# Mutating a minibinder against a bacterial GH114 protein

The target is a bacterial protein with a TIM-barrel domain of glycoside hydrolase family GH114. Its site consists of helical surface and an adjoining loop.

Target sequence: MAGVKRALAAAVLAGMTLAAPSLRAETPWVVYYADKEPLSAFEPYKLVVLDSEHHPPLRPLKERGKTLLGYISLGEVESHRPWYETVKGWGILSAENPNWPGSFYVDVRDKRWTELVVAELVPALLRKGFDGIFLDTLDNPPHLERTDPKAFAGMTEAAARLVTALRRHYPGIRIMQNRAYELLPQTAGVIDYALGESVTAGWDFAGGTPHLQPADDTAFQVEALTAAKRANPALEVMTLDYWNPDDAAGVARLYATERARGFSPYVATVELDRVVREPKP

Starting binder, 90 residues: MEELTEEEIKELAKELKEFVLEFLKENGLDPKDIRVFPTSVIFRVPKELFKKFKKYAKENGYTANIFRLEDIEALIIDVFDDEFDEEDEE

Structure prediction before any mutation:
């Protein structure tokens, strides 16, 4: 009779409309580059990104099941680092980063840099108890290649090969790549996390305030991150947006915006020296 | 966490370099392709010597790993006895 057909049709339509993508898992995460926050500040988070030197004790966090990533700068070398004189002596440091006095761009095409990263820098983090690594400053190689293609031909490809080499040598660690979207076509398949820093909201250093990114910049970043996720469905996309924590409604809107994209958000102050909790509804 | 001092690490690194150089000498190999870092040594030998060195290292209380860059394979050994390859993939 007609009643059974209508019940089945309604169930099918309801099932089809309720089958929205739920394959994406959100990982609550935080980045924190200081050592003053108590252990309880990290309770909401499963993934914790910390500075390699200046961080809370790692063992209590690991005992609570946190996945810990340690910061590594791959595209530049600070002059206070123990390996600075060695790398400088190889003649592979170039211009000082104009935004970071005492930090110098490194030629990632030189295999000795990859060797040092794999042989010294990563094992040091792993021995401290980190479960993986957070790769920063990888925008530098593509930037140098674009700015002076004759001097820096092949820098983008070399940066991607460095990330791939890390996965090859450390098949079981966690790897997060900050931005460096030009590398993602090659690196998305070998990393666990791609971080979009300042996708929706960034920091205006001249004005000393957070600001919404231009819509075209946001759209470009979202497309790059989404394309990486399509290429590797296991890849998790994280975001780090900057906002005033006293504007709880603004922070909540940023979380909602990034979640609507299928990303795992964290919203912080630009100093990354405090844990900013997501506002409660 | 390891609690070695900088001086202890330097001494261990010197011992490690000498250990590698002795193996190269005993096998008639040129020491030119050795890379010495603060806590580790990377060096190349013919691929057929990889297992021989790993056994030699283990017998002497060290752990040697295969270090791979693109088209180049080498051995790496460090002062911390790190182990970061599963076993030979080949």
């Amino acid at each position: 009779m007609a009643g059974v057909k209508r019940a089945l049709a309604a169930a099918v339509l309801a099932g089809m409309t309720l089958a929205a993508p739920s394959l994406r898992a959100e990982t609550p995460w935080v980045v924190y580059y200081a050592d003053k926050e108590p252990l309880s500040a990290f309770e909401p988070y499963k993934l914790v990104v910390l500075d390699s030197e200046h961080h809370p004790p790692l063992r209590p966090l690991k005992e609570r099941g946190k996945t810990l990533l340690g910061y590594i700068s791959l595209g530049e070398v600070e002059s206070h680092r123990p390996w600075y004189e060695t790398v400088k002596g190889w003649g592979i440091l170039s211009a000082e980063n104009p935004n970071w006095p005492g930090s110098f761009y490194v030629d990632v095409r030189d295999k000795r840099w990859t060797e040092l990263v794999v042989a010294e820098l990563v094992p040091a983090l792993l021995r401290k108890g980190f479960d993986g690594i957070f790769l920063d400053t990888l925008d530098n190689p593509p930037h140098l290649e674009r700015t002076d293609p004759k001097a820096f031909a092949g820098m983008t490809e070399a940066a991607a090969r460095l990330v791939t080499a890390l996965r090859r040598h450390y098949p079981g660690i966690r790897i997060m790549q900050n931005r460096a979207y030009e590398l993602l076509p090659q690196t998305a398949g070998v990393i666990d996390y791609a971080l979009g820093e300042s996708v929706t909201a960034g920091w205006d250093f001249a004005g000393g305030t957070p600001h919404l990114q231009p819509a075209d910049d946001t759209a470009f970043q979202v497309e790059a991150l989404t394309a990486a996720k399509r290429a590797n469905p296991a890849l998790e996309v994280m975001t780090l947006d900057y906002w005033n924590p006293d504007d709880a409604a603004g922070v909540a809107r940023l979380y909602a915006t990034e979640r609507a994209r299928g990303f795992s958000p964290y919203v912080a102050t630009v100093e990354l020296d405090r844990v900013v909790r997501e506002p409660k509804p | 966490m390891e609690e070695l001092t900088e001086e202890e690490i330097k001494e261990l690194a010197k011992e490690l370099k000498e250990f590698v150089l002795e193996f190269l000498k005993e096998n008639g190999l040129d020491p030119k392709d050795i890379r010495v870092f603060p806590t580790s040594v990377i060096f190349r030998v013919p691929k057929e010597l990889f297992k021989k060195f790993k056994k030699y290292a283990k017998e002497n209380g060290y752990t040697a790993n295969i270090f791979r860059l693109e088209d180049i394979e080498a051995l790496i050994i460090d002062v911390f006895d790190d182990e970061f390859d599963e076993e030979d993939e080949e």

Below, residues numbered from W90 upward belong to the target, and lower numbers to the binder. The binder begins with its strands and loops against the target's K111–R127 and R161–Y170 stretches. All structures here are modeled, so every effect on binding is a prediction rather than a measurement. Each variant is compared with the parent sequence, meaning the best design so far.

1. The M1L, F67W variant is set against the parent sequence, and its predicted binding is inferior. Position 1 makes no lasting contact either way. On strand 3, W67 lies against E115, V118 and H169, just as F67 does. The contacts leave the loss unexplained, though the larger ring may fit less comfortably.

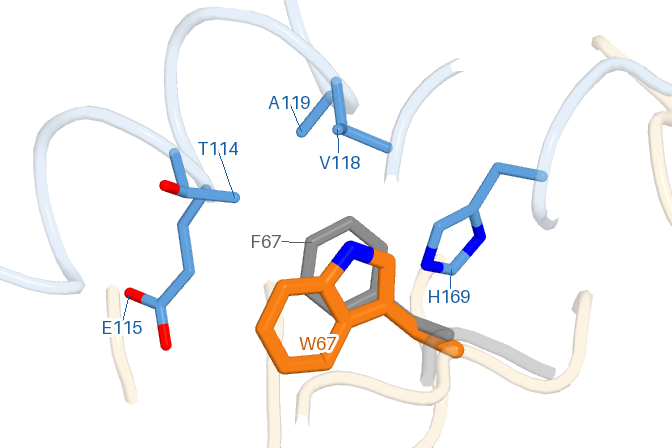
F67W near target E115, V118 and H169, with the old side chain gray, the new one orange and target residues blue. Throughout, dashed lines are the polar contacts of just the one model drawn; the text counts only contacts that most of the models share.

2. Given F67E and E73W, the variant is expected to fall far short of the parent sequence. The model finds no reliable placement for it. E73, on strand 4, has no regular partner to lose, whereas F67E puts a carboxylate beside nonpolar V118 and acidic E115, a plausible cause.

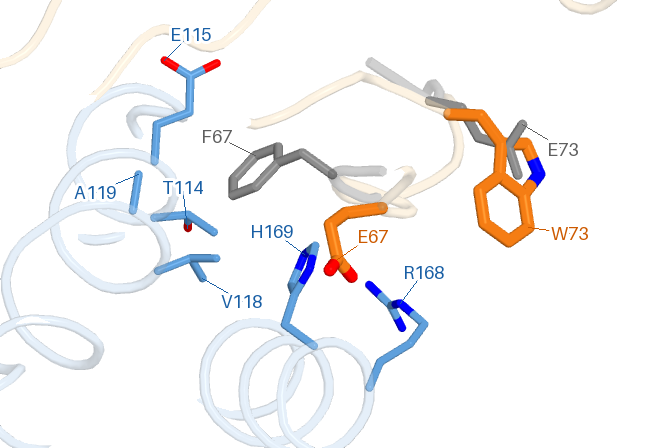
F67E and E73W, with target E115, V118 and H169.

3. With E70D, E73P and F80G in place, the binder is predicted to underperform the parent sequence. The pose shifts. Loop residue 70 loses its R161 salt bridge and R168 hydrogen bond, and both position 80 and D82 leave R127. Proline may also disturb strand 4, but these effects cannot be separated.

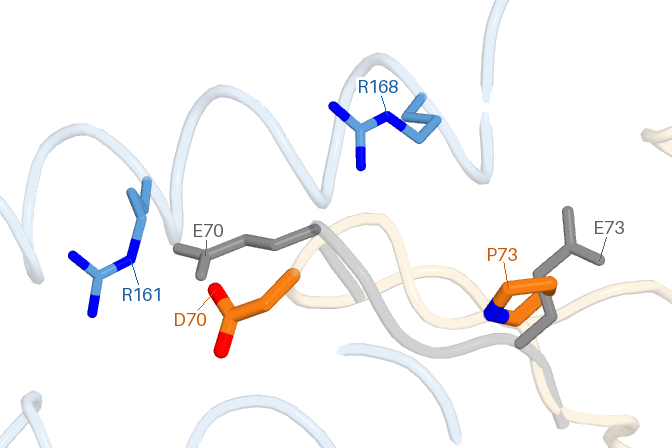
E70D and E73P, with target R161 and R168.

4. Predicted binding strength for the M1Q, E70Y variant seems about level with the parent sequence. Q1 stays out of the interface. Y70 gives up the R161 salt bridge but still rests on R161, keeps the backbone hydrogen bond to R168, and adds a hydrogen bond to T114. The exchange appears roughly even, so the parent stays.

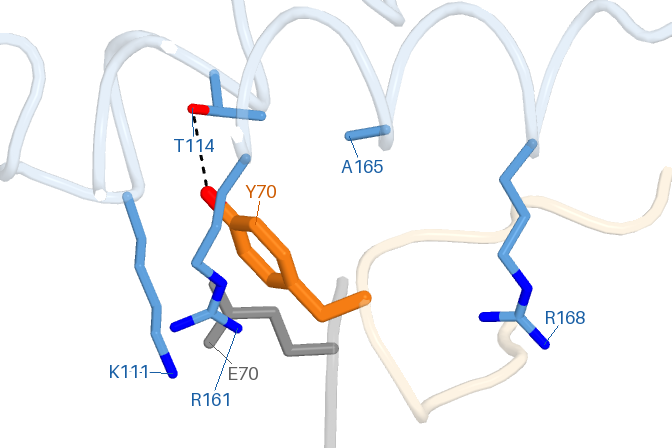
E70Y among target T114, R161 and R168.

5. If the binder undergoes F67L and F84D, its complex is predicted to form about as readily. L67 keeps V118 and H169 but not E115, while L69 moves against V118. In the loop, D84 loses the contact F84 makes with Y170, and D82 leaves R127. Leucine apparently supplies enough nonpolar surface at 67. The parent is unchanged.

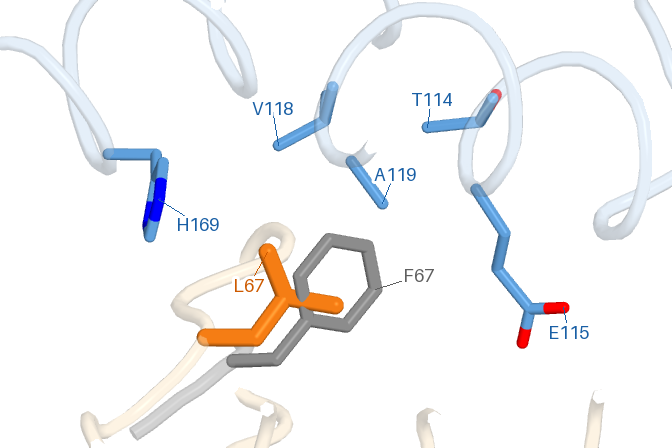
F67L beside target E115, V118 and H169.

6. The I66F, E70Y variant is modeled as an inferior binder to the parent sequence. Either residue at 66, on strand 3, only grazes H169. Y70 now sits against K111 and T114, away from R161 and R168, and F67 loses E115. Since E70Y is tolerated in variant 4, I66F may be unsettling the strand.

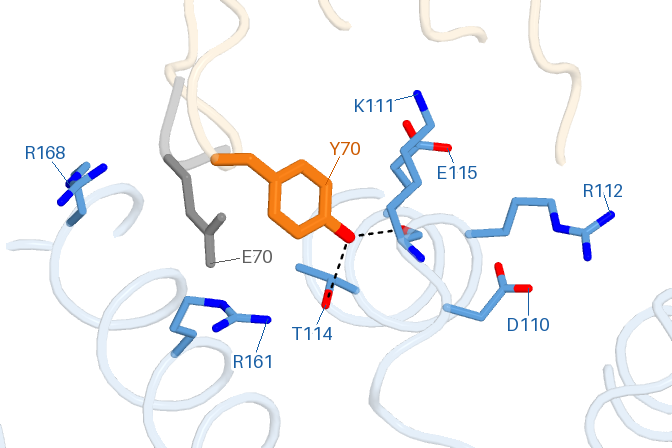
E70Y with target K111, T114, R161 and R168.

7. Given M1W and S40E, binding is expected to fall well below that of the parent sequence. No convincing complex emerges. M1 lies outside the interface, but S40, on strand 2, hydrogen bonds to E120. Glutamate there probably brings both crowding and charge repulsion.

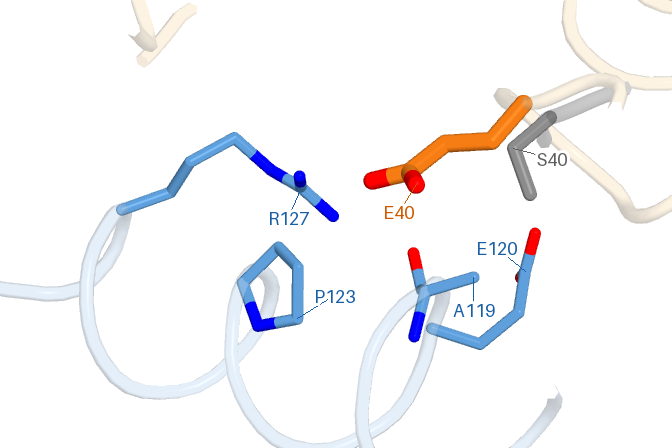
S40E laid onto the parent's pose, near target A119 and E120.

8. With S40H and F84Q in place, the binder is predicted to underperform the parent sequence badly. Its placement is again uncertain. F84Q removes a ring from Y170, but variant 5 tolerates that loss. Suspicion falls on H40: it lacks glutamate's negative charge, so size may be the shared problem.

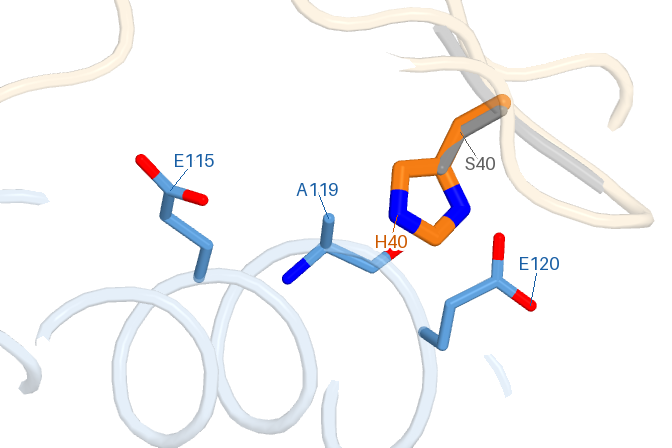
S40H laid onto the parent's pose, near target A119 and E120.

9. Computed binding strength for the T39S, E70D variant seems higher than for the parent sequence. Loop residue S39 keeps threonine's hydrogen bonds to E120. D70 loses the R168 hydrogen bond but, unlike in variant 3, holds the R161 salt bridge. F67 gains T114 and F84 gains V118, so the shorter side chains may let the binder settle closer. Both mutations enter the parent sequence.

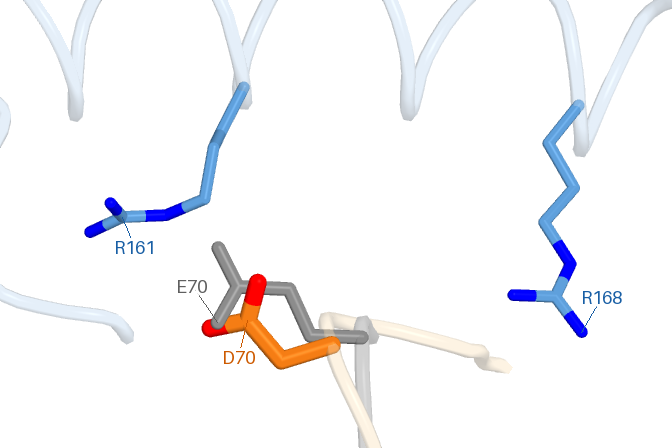
E70D with target R161 and R168.

10. If the binder undergoes R35Y, F67Y and R68D, its complex is predicted to form far less readily. The model cannot position it with confidence. The mutations remove strand 1's salt bridge from R35 to E115, add a hydroxyl near V118, and reverse the charge facing R168. That reversal looks attractive on paper, but its own effect is unknown.

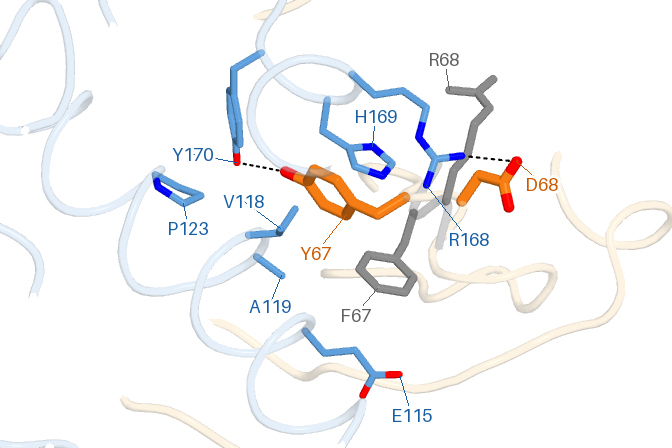
F67Y and R68D near target V118, R168 and H169.

11. Set against the parent sequence, the L69M, F80L variant shows greatly inferior predicted binding. It has no dependable pose. In the parent, strand 3's L69 rests on K111 and T114, and F80 on R127. Both replacements are hydrophobic, suggesting that shape matters at one or both positions.

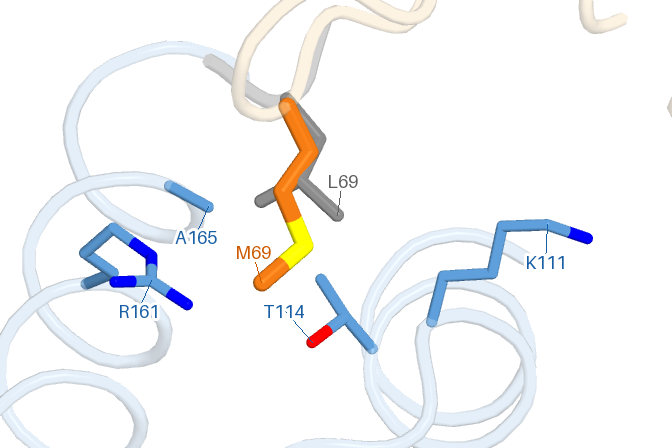
L69M near target K111 and T114.

12. Given F67H and F80D, the variant is expected to fall far short of the parent sequence. No well-defined arrangement is found. Polar groups replace the phenyl rings against V118 and R127. Aspartate could pair with R127, but any such benefit apparently fails to offset the lost nonpolar surface.

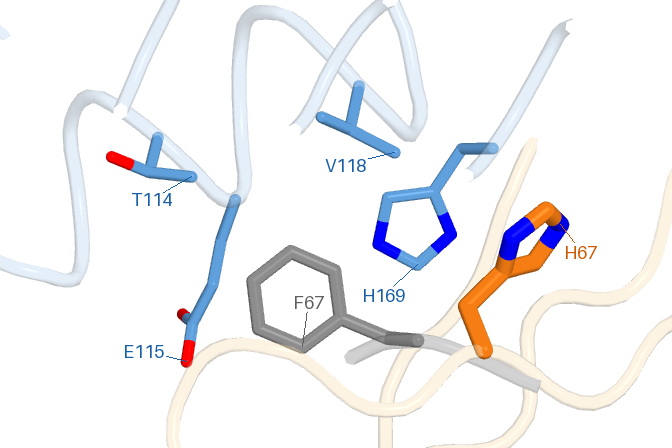
F67H among target T114, E115, V118 and H169.

13. With R44Y in place, the binder is predicted to outperform the parent sequence. R44, on strand 2, has no persistent partner, whereas Y44 lies against E115 and hydrogen bonds to it. Tyrosine offers both a flat ring and a hydroxyl, and removing a positive charge near K111 may help too. This lone mutation earns the credit and is carried forward.

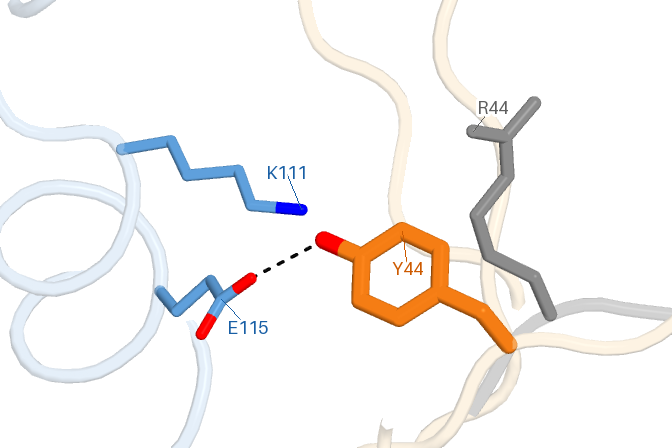
R44Y beside target K111 and E115.

14. Predicted binding strength for the E73P, D78G, E89D variant seems lower than for the parent sequence. Of these positions, only strand 4's D78 even brushes the target, at R127. V79 gains a backbone hydrogen bond to R127, but packing is lost at Y44, F67 and F80. E73P also appears in variant 3, hinting that proline distorts the strand.

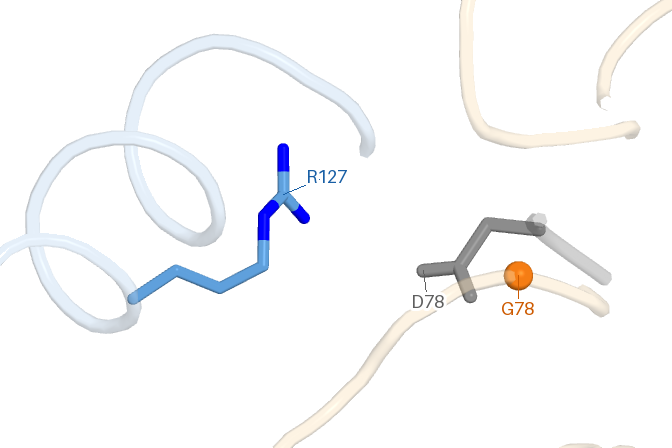
D78G near target R127.

15. If the binder undergoes D78G and D85F, its complex is predicted to form more readily. G78 makes no contact, and F85, in the terminal loop, only skims H169. The larger changes lie elsewhere: I9 and S39 reach R127, F80 leaves it, and S40 trades its E120 hydrogen bonds for one to the A119 backbone. The gain may reflect this reseating. Both mutations are kept.

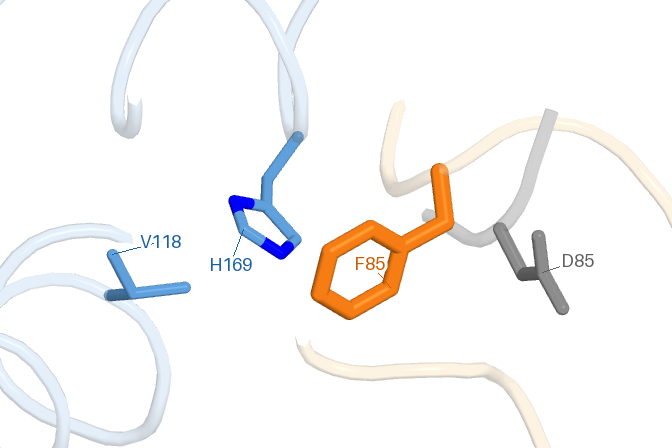
D85F near target V118 and H169.

16. The L16F, D33E, S40A variant is set against the parent sequence, and its predicted binding is superior. Position 16, in helix 1, remains off the interface. On strand 1, the longer E33 forms a salt bridge with K111 that D33 does not. A40 gives up its hydrogen bond and only lightly meets A119, suggesting that smallness matters more than the hydroxyl. E86 also gains P171. All three mutations are kept, with the credit undivided.

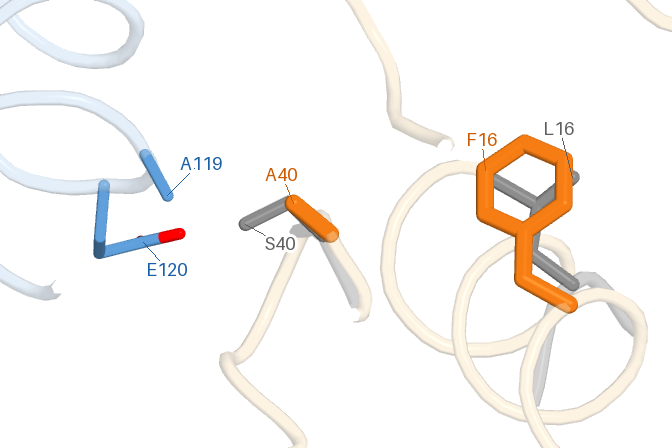
S40A and L16F, with target A119 and E120.

17. Given Y44R and E86N, the variant is expected to fall short of the parent sequence. R44 loses tyrosine's contacts with K111 and E115, consistent with variant 13. In the terminal loop, N86 loses the packing on H169 and P171 and the main-chain hydrogen bond to H169. Either mutation could contribute, and neither is kept.

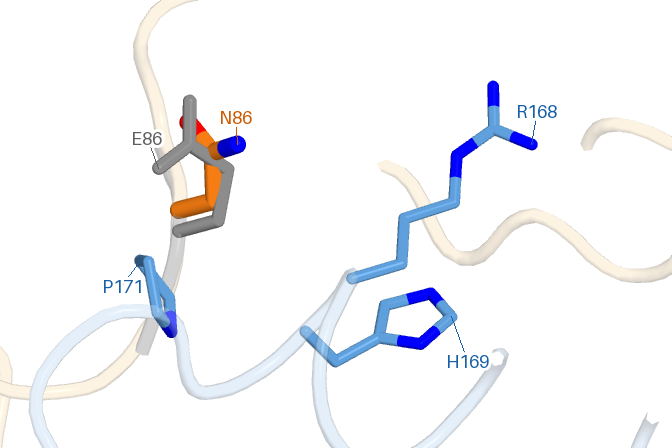
E86N near target H169 and P171.

The best design overall is variant 16, predicted to bind far better than the start. It carries L16F, D33E, T39S, S40A, R44Y, E70D, D78G and D85F.

Final sequence: MEELTEEEIKELAKEFKEFVLEFLKENGLDPKEIRVFPSAVIFYVPKELFKKFKKYAKENGYTANIFRLDDIEALIIGVFDDEFFEEDEE

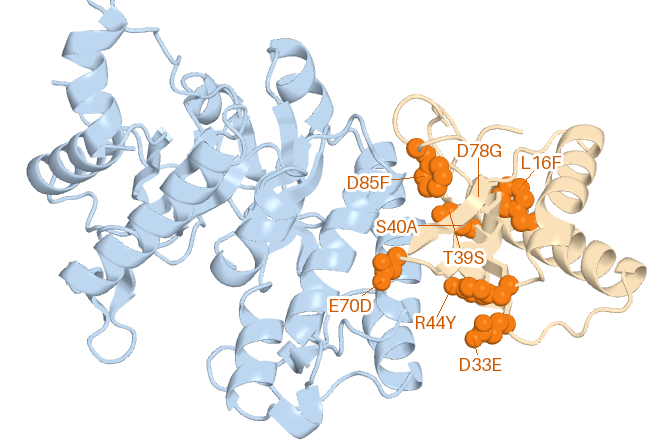
The final complex, with the target pale blue, the binder pale orange and side chains that differ from the start as orange spheres.

The predictions favor a nonpolar center over the target's E115–A119 stretch, supplied by F37, I42, F67, L69 and I76. Position 67 suits phenylalanine and seems to tolerate leucine. Position 44 favors tyrosine over arginine, and position 40 a small residue such as alanine or serine.

Around that center, the modeled interface pairs E33 with K111, R35 with E115 and D70 with R161, while S39 hydrogen bonds to E120. The binder's terminal loop adds aromatic cover: F80 on A119 and P123, F84 on L126 and I173, and F85 on H169 and Y170, with E86 against H169 and P171.

The predictions argue against bulk at 40, larger or polar side chains at 67, proline at 73 and replacing F80. These mutations all come with others, so each warning is an inference.